A nanobody against a Saccharomonospora bacteriocin

The starting design was a nanobody that set its three CDRs against the β-strands of a lactococcin 972 family bacteriocin from Saccharomonospora. The structures and binding outcomes described here all came from computation rather than measurement. Residues are numbered sequentially along each chain, without an antibody numbering scheme.

Target, possibly one domain of the protein: MRVKKLMASAVVAGALTTGVGALSVPAFAESAQAQGDVSTMACGVRAWEPTVSGGTLTGRTGRGGCTTRTTYLWSQVKRDINNWPDRVHGENYRTYVVNAYVDARGGCGPAARHYTEGWATSGGADESGHPWRC

Starting nanobody: QVQLVESGGGLVQPGGSLRLSCAASGIDFSSSLAGWYRQAPGKQRELVARSLNEFVIEYADSVKGRFTISRDNDKSTVYLQMNSLKPEDTAVYYCNIQYINRSEKKVENSWGQGTQVTVSS

Backbone model:
Amino acid sequence: MRVKKLMASAVVAGALTTGVGALSVPAFAESAQAQGDVSTMACGVRAWEPTVSGGTLTGRTGRGGCTTRTTYLWSQVKRDINNWPDRVHGENYRTYVVNAYVDARGGCGPAARHYTEGWATSGGADESGHPWRC
Amino acid sequence: QVQLVESGGGLVQPGGSLRLSCAASGIDFSSSLAGWYRQAPGKQRELVARSLNEFVIEYADSVKGRFTISRDNDKSTVYLQMNSLKPEDTAVYYCNIQYINRSEKKVENSWGQGTQVTVSS
Repeated sequence: MRVKKLMASAVVAGALTTGVGALSVPAFAESAQAQGDVSTMACGVRAWEPTVSGGTLTGRTGRGGCTTRTTYLWSQVKRDINNWPDRVHGENYRTYVVNAYVDARGGCGPAARHYTEGWATSGGADESGHPWRC
Repeated sequence: QVQLVESGGGLVQPGGSLRLSCAASGIDFSSSLAGWYRQAPGKQRELVARSLNEFVIEYADSVKGRFTISRDNDKSTVYLQMNSLKPEDTAVYYCNIQYINRSEKKVENSWGQGTQVTVSS
């Protein structure tokens, strides 16, 4: 949904969007924060739909609500390919974390449905929706 | 469903080498944590090595420098090259794959049946 937006850390106050029609340049700083908040969840993993900026896909996975460390917290941003193994465009990981975010980044290829998939070695996995990107 | 086929164990003299293989089917191997554990009689199963991907690898201290884990995502196979084997490496070695069960949004573990490695003169 392209809309005009507003956001969070840098922009609190909000007046960002007005000048240039939907320049809600979905506000780069905002998109990261708006997509990755795990602070209120029960212990588990969440994956957020990929975003694109400057030809780069970013897929965020977060672990939140936990009290024990996981050895790995892993994120992959993937392209959904019908009747073929999905292609990993980027991946990233963090080690020995309790609650944290990790962003997988990779270059855009063809326009297609893309999604983020993430998991933690202490359990918990999630898969985002598959929006059209690139 | 998920199937793991292990091979490569056996009897070898101290200082020798063995290469274990574990081929997986029924999972998205490229999105899986693959590794090897071992259990000697009377001891708990312990991590030997595991690979998140081709570059992110973890080894037990006792095997660093002697064992090398590798993976081939095209063949859905994880390998353990064991060099400079010692009697204390004698154990049953188990392949483990952690993968995502997408319908339940959970990580599952699959274990091989184990292969015996015996190092003795």

The binder's Leu33, Leu52 and Val56 lay on an aromatic patch formed by the target's Tyr72, Trp74, Tyr93 and Trp119. Beside it, CDR1 made polar contacts with the target's Gln76 and Lys78. CDR3 covered more of Trp119, while its Arg102 formed salt bridges with the target's Glu117 and Glu127. Each candidate was made from the running best, initially this design, and compared with it.

1. The first candidate combined S32Y, E58Y and V107Q. The binder's Ser32 had grazed target Trp74, Glu58 had hydrogen-bonded to target Tyr96, and Val107 had rested on target Trp119. The mutations left a weaker predicted binder and were dropped. The complex could not be modelled with confidence, and with three simultaneous changes none could be singled out.

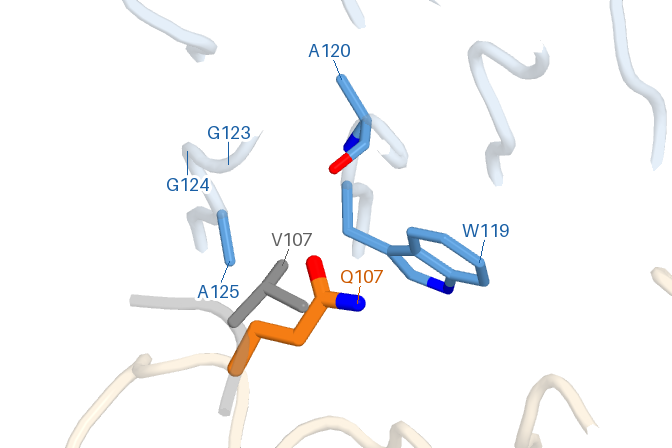
V107Q near target Trp119 and Gly123, with the old side chain in gray, the new one in orange and target residues in blue. Each close-up shows one of several predicted models, with close polar atoms joined by dashes; the text follows the consensus of the predictions, so the two can differ.

2. R50D reversed the charge of a CDR2 residue that had only brushed the target's Thr71 and Tyr72. Under this mutation, predicted affinity moved downward, and the binder's placement became uncertain. Such faint contacts did little to explain the loss, though a short acid may have disturbed the neighbouring binder residues.

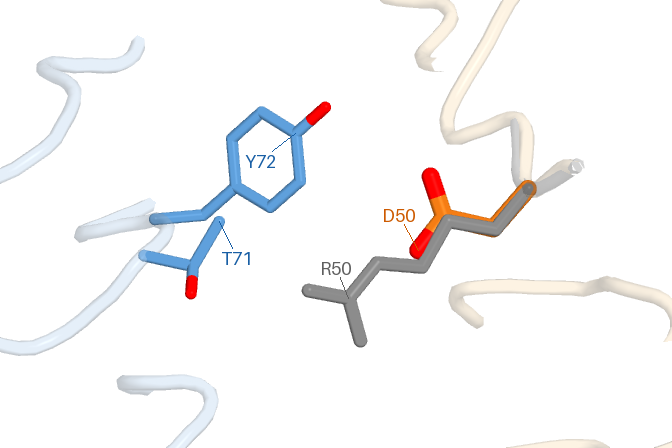
R50D beside target Thr71 and Tyr72.

3. D28L replaced a CDR1 aspartate that formed a salt bridge with target Lys78 but also sat near the like-charged target Glu117. The substitution reduced predicted affinity, leaving no reliable binding mode. Leucine would remove both the attraction and the repulsion, so I inferred that the salt bridge mattered more.

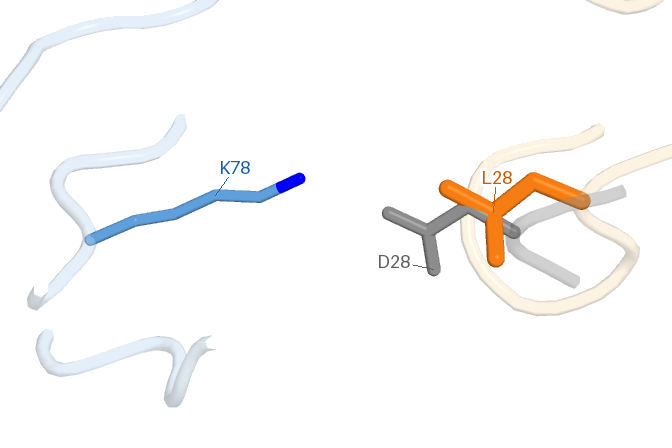
D28L beside target Lys78.

4. S31I changed the CDR1 serine that hydrogen-bonded to the target's Gln76 and Lys78. Predicted affinity for the variant went down, and its orientation was unresolved. Isoleucine has no hydroxyl, and it probably brought unwelcome hydrophobic bulk into a polar spot.

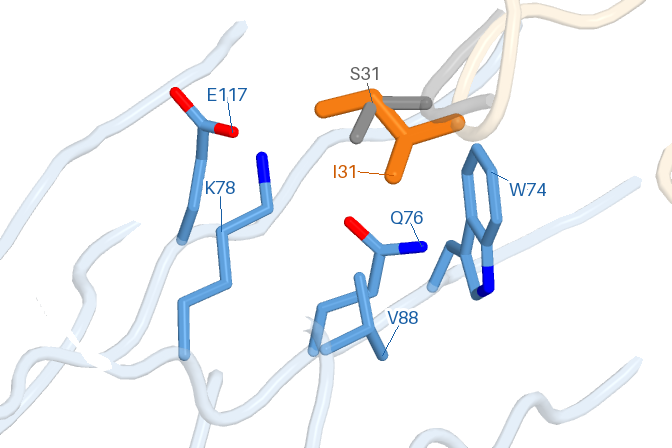
S31I among target Trp74, Gln76 and Lys78.

5. L52Y and V107F introduced aromatic rings together. The binder's Leu52 had nestled among target Tyr72, Trp74, Tyr93 and Trp119, and Val107 had leaned on that same Trp119. The pair left a weaker predicted binder with no convincing fit. Either ring may have been too large, but they were not tested separately.

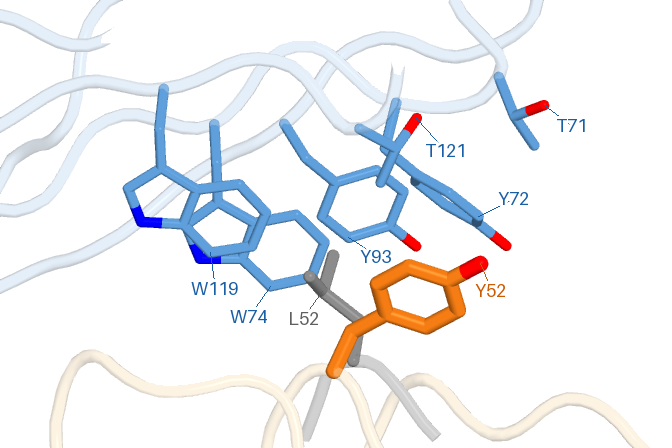
L52Y among target Tyr72, Trp74, Tyr93 and Trp119.

6. V107Q now appeared alone, at the CDR3 valine lying against target Trp119. Computed affinity moved downward, again without a trustworthy complex, and the starting design remained the running best. A long, flexible amide probably sat less well on the indole ring than compact valine. This mutation could have been enough to account for the first candidate's loss.

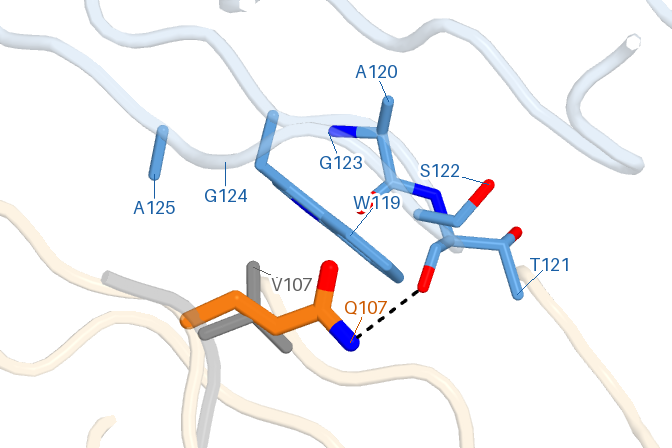
V107Q near target Trp119, Thr121 and Gly123.

7. V107T exchanged a methyl group for a hydroxyl at the same contact with target Trp119. The substitution enhanced predicted affinity and gave a new running best. Thr107 stayed on Trp119, and added packing and a backbone-to-backbone hydrogen bond with target Gly123. Elsewhere, the binder's Glu58 settled against target Tyr72, and its Gln98 bonded to the backbone of target Thr121. Threonine kept valine's branched shape and seemed to let CDR3 seat more closely.

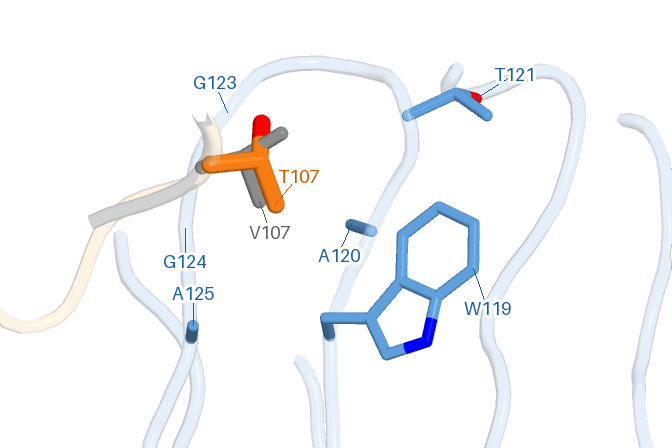
V107T with target Trp119, Thr121 and Gly123.

8. N53D altered a CDR2 asparagine that lay against target Trp74 and Glu91 and hydrogen-bonded to the latter. Predicted affinity went down sharply, and the binder had no dependable position. Although similar in shape, aspartate would replace a hydrogen-bond donor with a negative charge facing Glu91, the likely cause.

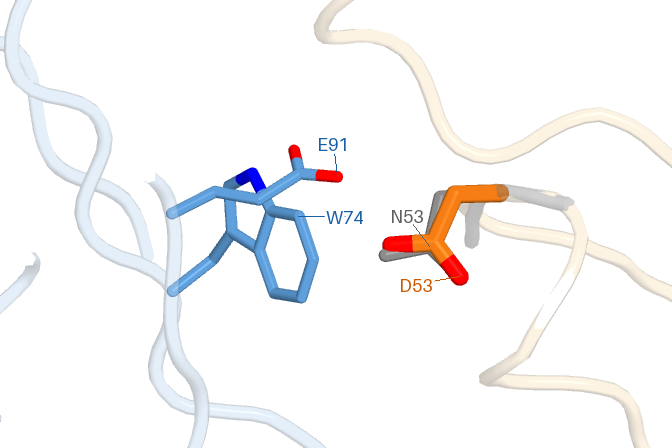
N53D beside target Trp74 and Glu91.

9. Q98L changed a CDR3 glutamine that touched target Trp119 and Thr121 and hydrogen-bonded to the Thr121 backbone. It left a binder predicted to be about equally good, and was not carried forward. Leu98 still touched both residues, but the hydrogen bond disappeared, as did the packing of binder Thr107 on target Gly123. That bond appeared dispensable when nonpolar contact remained.

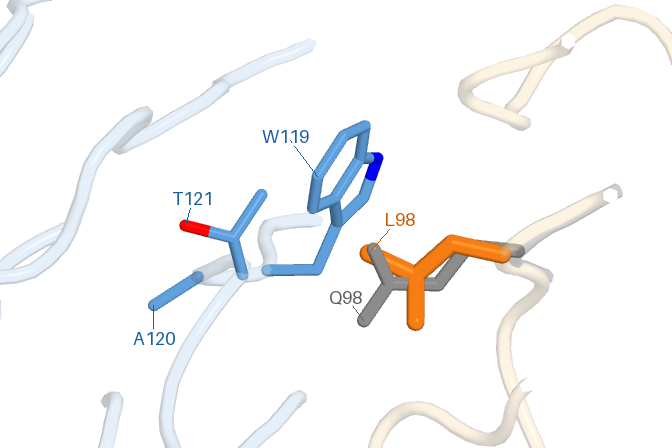
Q98L with target Trp119 and Thr121.

10. S31P and S32N changed adjacent CDR1 serines, the first bonded to target Gln76 and Lys78, the second just skimming target Trp119. Under the pair, predicted affinity moved steeply downward, and no credible complex emerged. Proline would remove a hydroxyl and constrain the loop, though the asparagine could also have contributed.

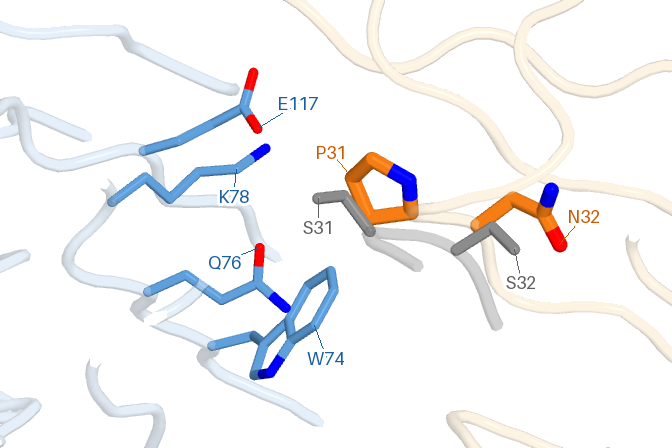
S31P and S32N near target Trp74, Gln76 and Lys78.

11. L52M replaced the CDR2 leucine surrounded by target Tyr72, Trp74, Tyr93 and Trp119. The substitution enhanced computed affinity, and this candidate became the running best. Met52 retained only the tryptophan contacts, while the binder's Val56 newly reached Trp74. The contacts alone did not explain the gain; perhaps the flexible, unbranched side chain let CDR2 settle more comfortably.

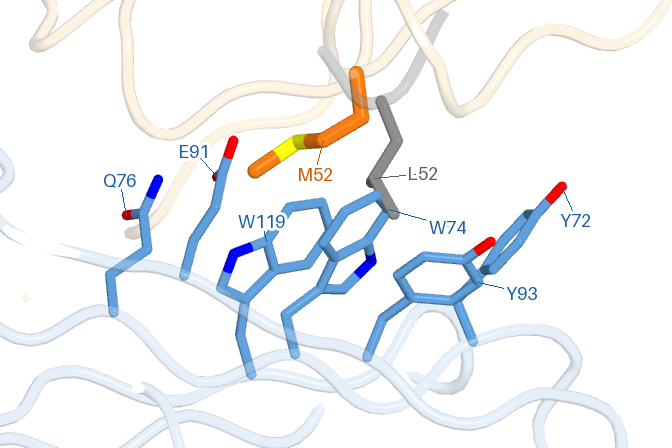
L52M among target Tyr72, Trp74, Tyr93 and Trp119.

12. L33F came with K106E. By now the binder's Leu33 made only glancing contact with target Trp119 and Thr121, as did Lys106 with target Gly123, Gly124 and Ala125. Predicted affinity went up, and both mutations entered the running best. Phe33 spanned target Tyr72, Trp74, Trp119 and Thr121, and Glu106 hydrogen-bonded to the Gly124 backbone. Binder Ser31 gained packing on Trp119, Met52 on Tyr72 and Asn53 on Trp74. In exchange, binder Met52 and Gln98 left Trp119, and Thr107 lost its backbone bond to Gly123. The ring plausibly filled a gap in the aromatic patch, but its share could not be separated from the glutamate's.

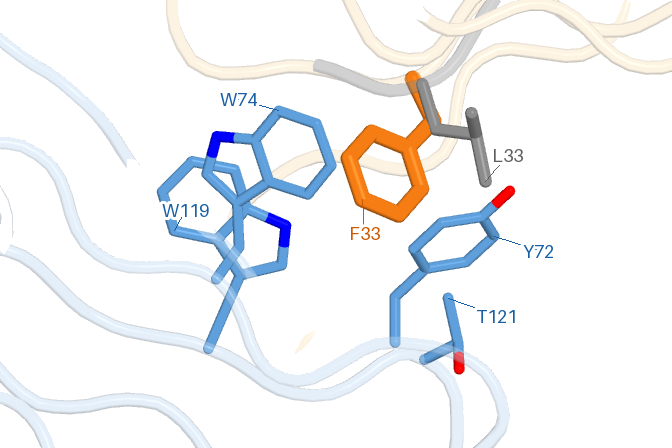
L33F among target Tyr72, Trp74, Trp119 and Thr121.

13. S31D put an acid in place of the binder serine that bonded to target Gln76 and Lys78 and now also touched target Trp119. It left a much weaker predicted binder whose placement was in doubt. Despite the nearby lysine, a carboxylate probably could not reproduce the small hydroxyl's fit, and target Glu117 may have repelled it.

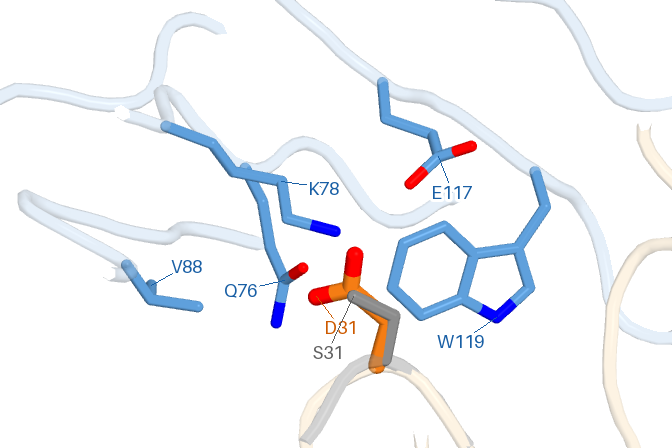
S31D near target Gln76, Lys78, Glu117 and Trp119.

14. S31T was paired with E58L. The binder's Ser31 held those same contacts with target Gln76, Lys78 and Trp119, while Glu58 lay against target Tyr72 and hydrogen-bonded to it. Modelled affinity moved far downward, with no well-defined complex. Threonine's extra methyl may have crowded the site, or the lost Tyr72 bond may have been responsible.

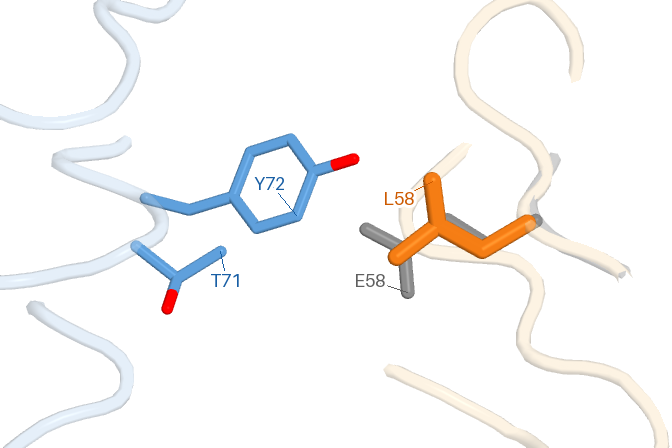
E58L beside target Thr71 and Tyr72.

15. S31E and T107D placed acids at two binder positions touching target Trp119, with Ser31 also bonded to target Gln76 and Lys78. The substitutions greatly reduced predicted affinity and left the geometry uncertain. Either charge could have been costly to bury beside the indole.

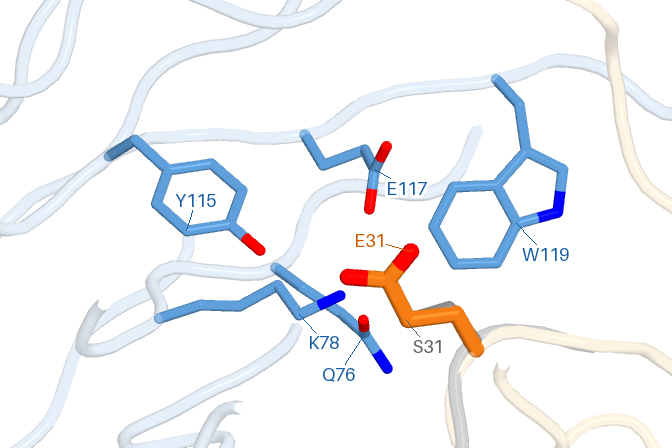
S31E near target Gln76, Lys78, Glu117 and Trp119.

16. K105Y replaced a CDR3 lysine that formed a salt bridge with target Asp126 and a backbone-to-backbone hydrogen bond with target Ala125. Predicted affinity went down markedly, and the binder could not be placed reliably. Tyrosine could in principle keep the backbone bond, so the missing positive charge was the likelier reason.

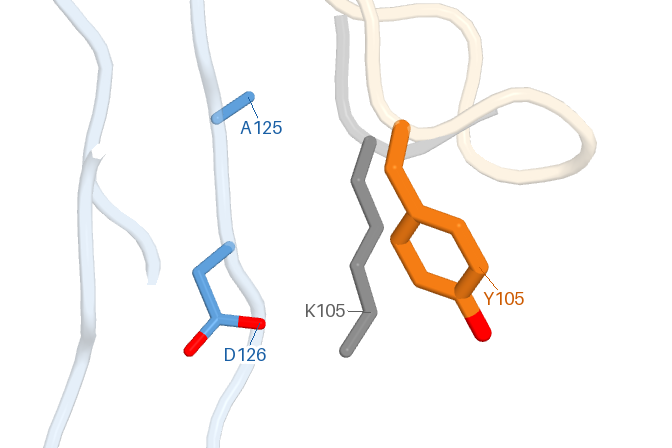
K105Y beside target Ala125 and Asp126.

17. T107G removed the binder side chain resting on target Trp119. This left a far weaker predicted binder without a settled binding mode. Glycine offers the ring almost no surface and may also have loosened CDR3. Taken with the glutamine result, this suggested that the position needed a compact, branched side chain.

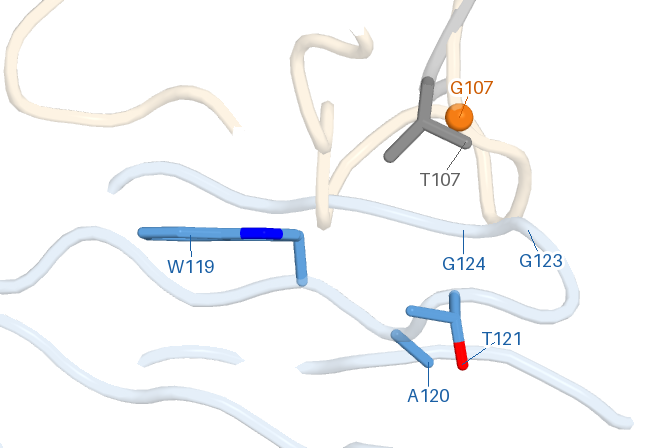
T107G near target Trp119, Thr121 and Gly123.

18. R50K, Q98M and E106Q came together. The binder's Arg50 had grazed target Tyr72 and Thr121, while Gln98 and Glu106 had hydrogen-bonded to the backbones of target Thr121 and Gly124, respectively. Under these mutations, predicted affinity moved upward, and all three were kept. Lys50 made no persistent target contact, Met98 packed against Thr121, and Gln106 preserved the Gly124 bond. Removing a negative charge near an acidic stretch of the target may have helped, but no mutation could be credited individually.

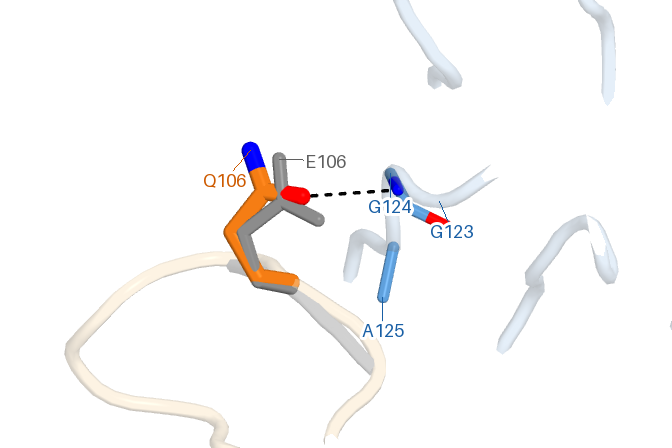
E106Q with target Gly123, Gly124 and Ala125.

Candidate 18 was the best overall, with a confidently modelled interface and far better predicted binding than the start. It differed from the starting design by L33F, R50K, L52M, Q98M, K106Q and V107T.

Final nanobody: QVQLVESGGGLVQPGGSLRLSCAASGIDFSSSFAGWYRQAPGKQRELVAKSMNEFVIEYADSVKGRFTISRDNDKSTVYLQMNSLKPEDTAVYYCNIMYINRSEKQTENSWGQGTQVTVSS

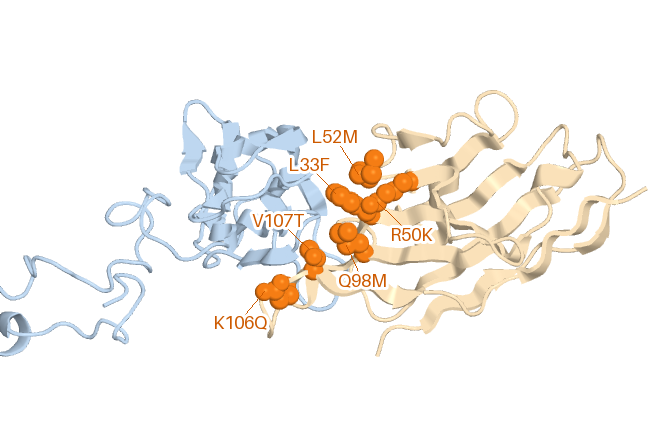
The final complex, with the target in pale blue, the binder in pale orange and side chains that differ from the start as orange spheres.

The predictions favored a well-fitted hydrophobic cover for the target's Tyr72, Trp74, Tyr93 and Trp119. The binder supplied it with an aromatic Phe33, a flexible Met52, and aliphatic Val56 and Ile100. Position 107 did best with compact, branched threonine against Trp119, while position 98 accepted polar or nonpolar side chains beside target Thr121.

Around that core, the predictions favored precise polar partners: binder Asp28 for target Lys78, a small Ser31 for Gln76 and Lys78, a neutral Asn53 donor for Glu91, and a positive Lys105 for Asp126. The final model also paired binder Arg102, which was never varied, with target Glu117 and Glu127, binder Glu58 with target Tyr72, and binder Gln106 with the target's Gly124 backbone. The changes to avoid, on these predictions, were aspartate at binder positions 31, 50 or 53, a bulky replacement for Ser31, loss of the salt bridges at 28 or 105, and either a long amide or no side chain at 107.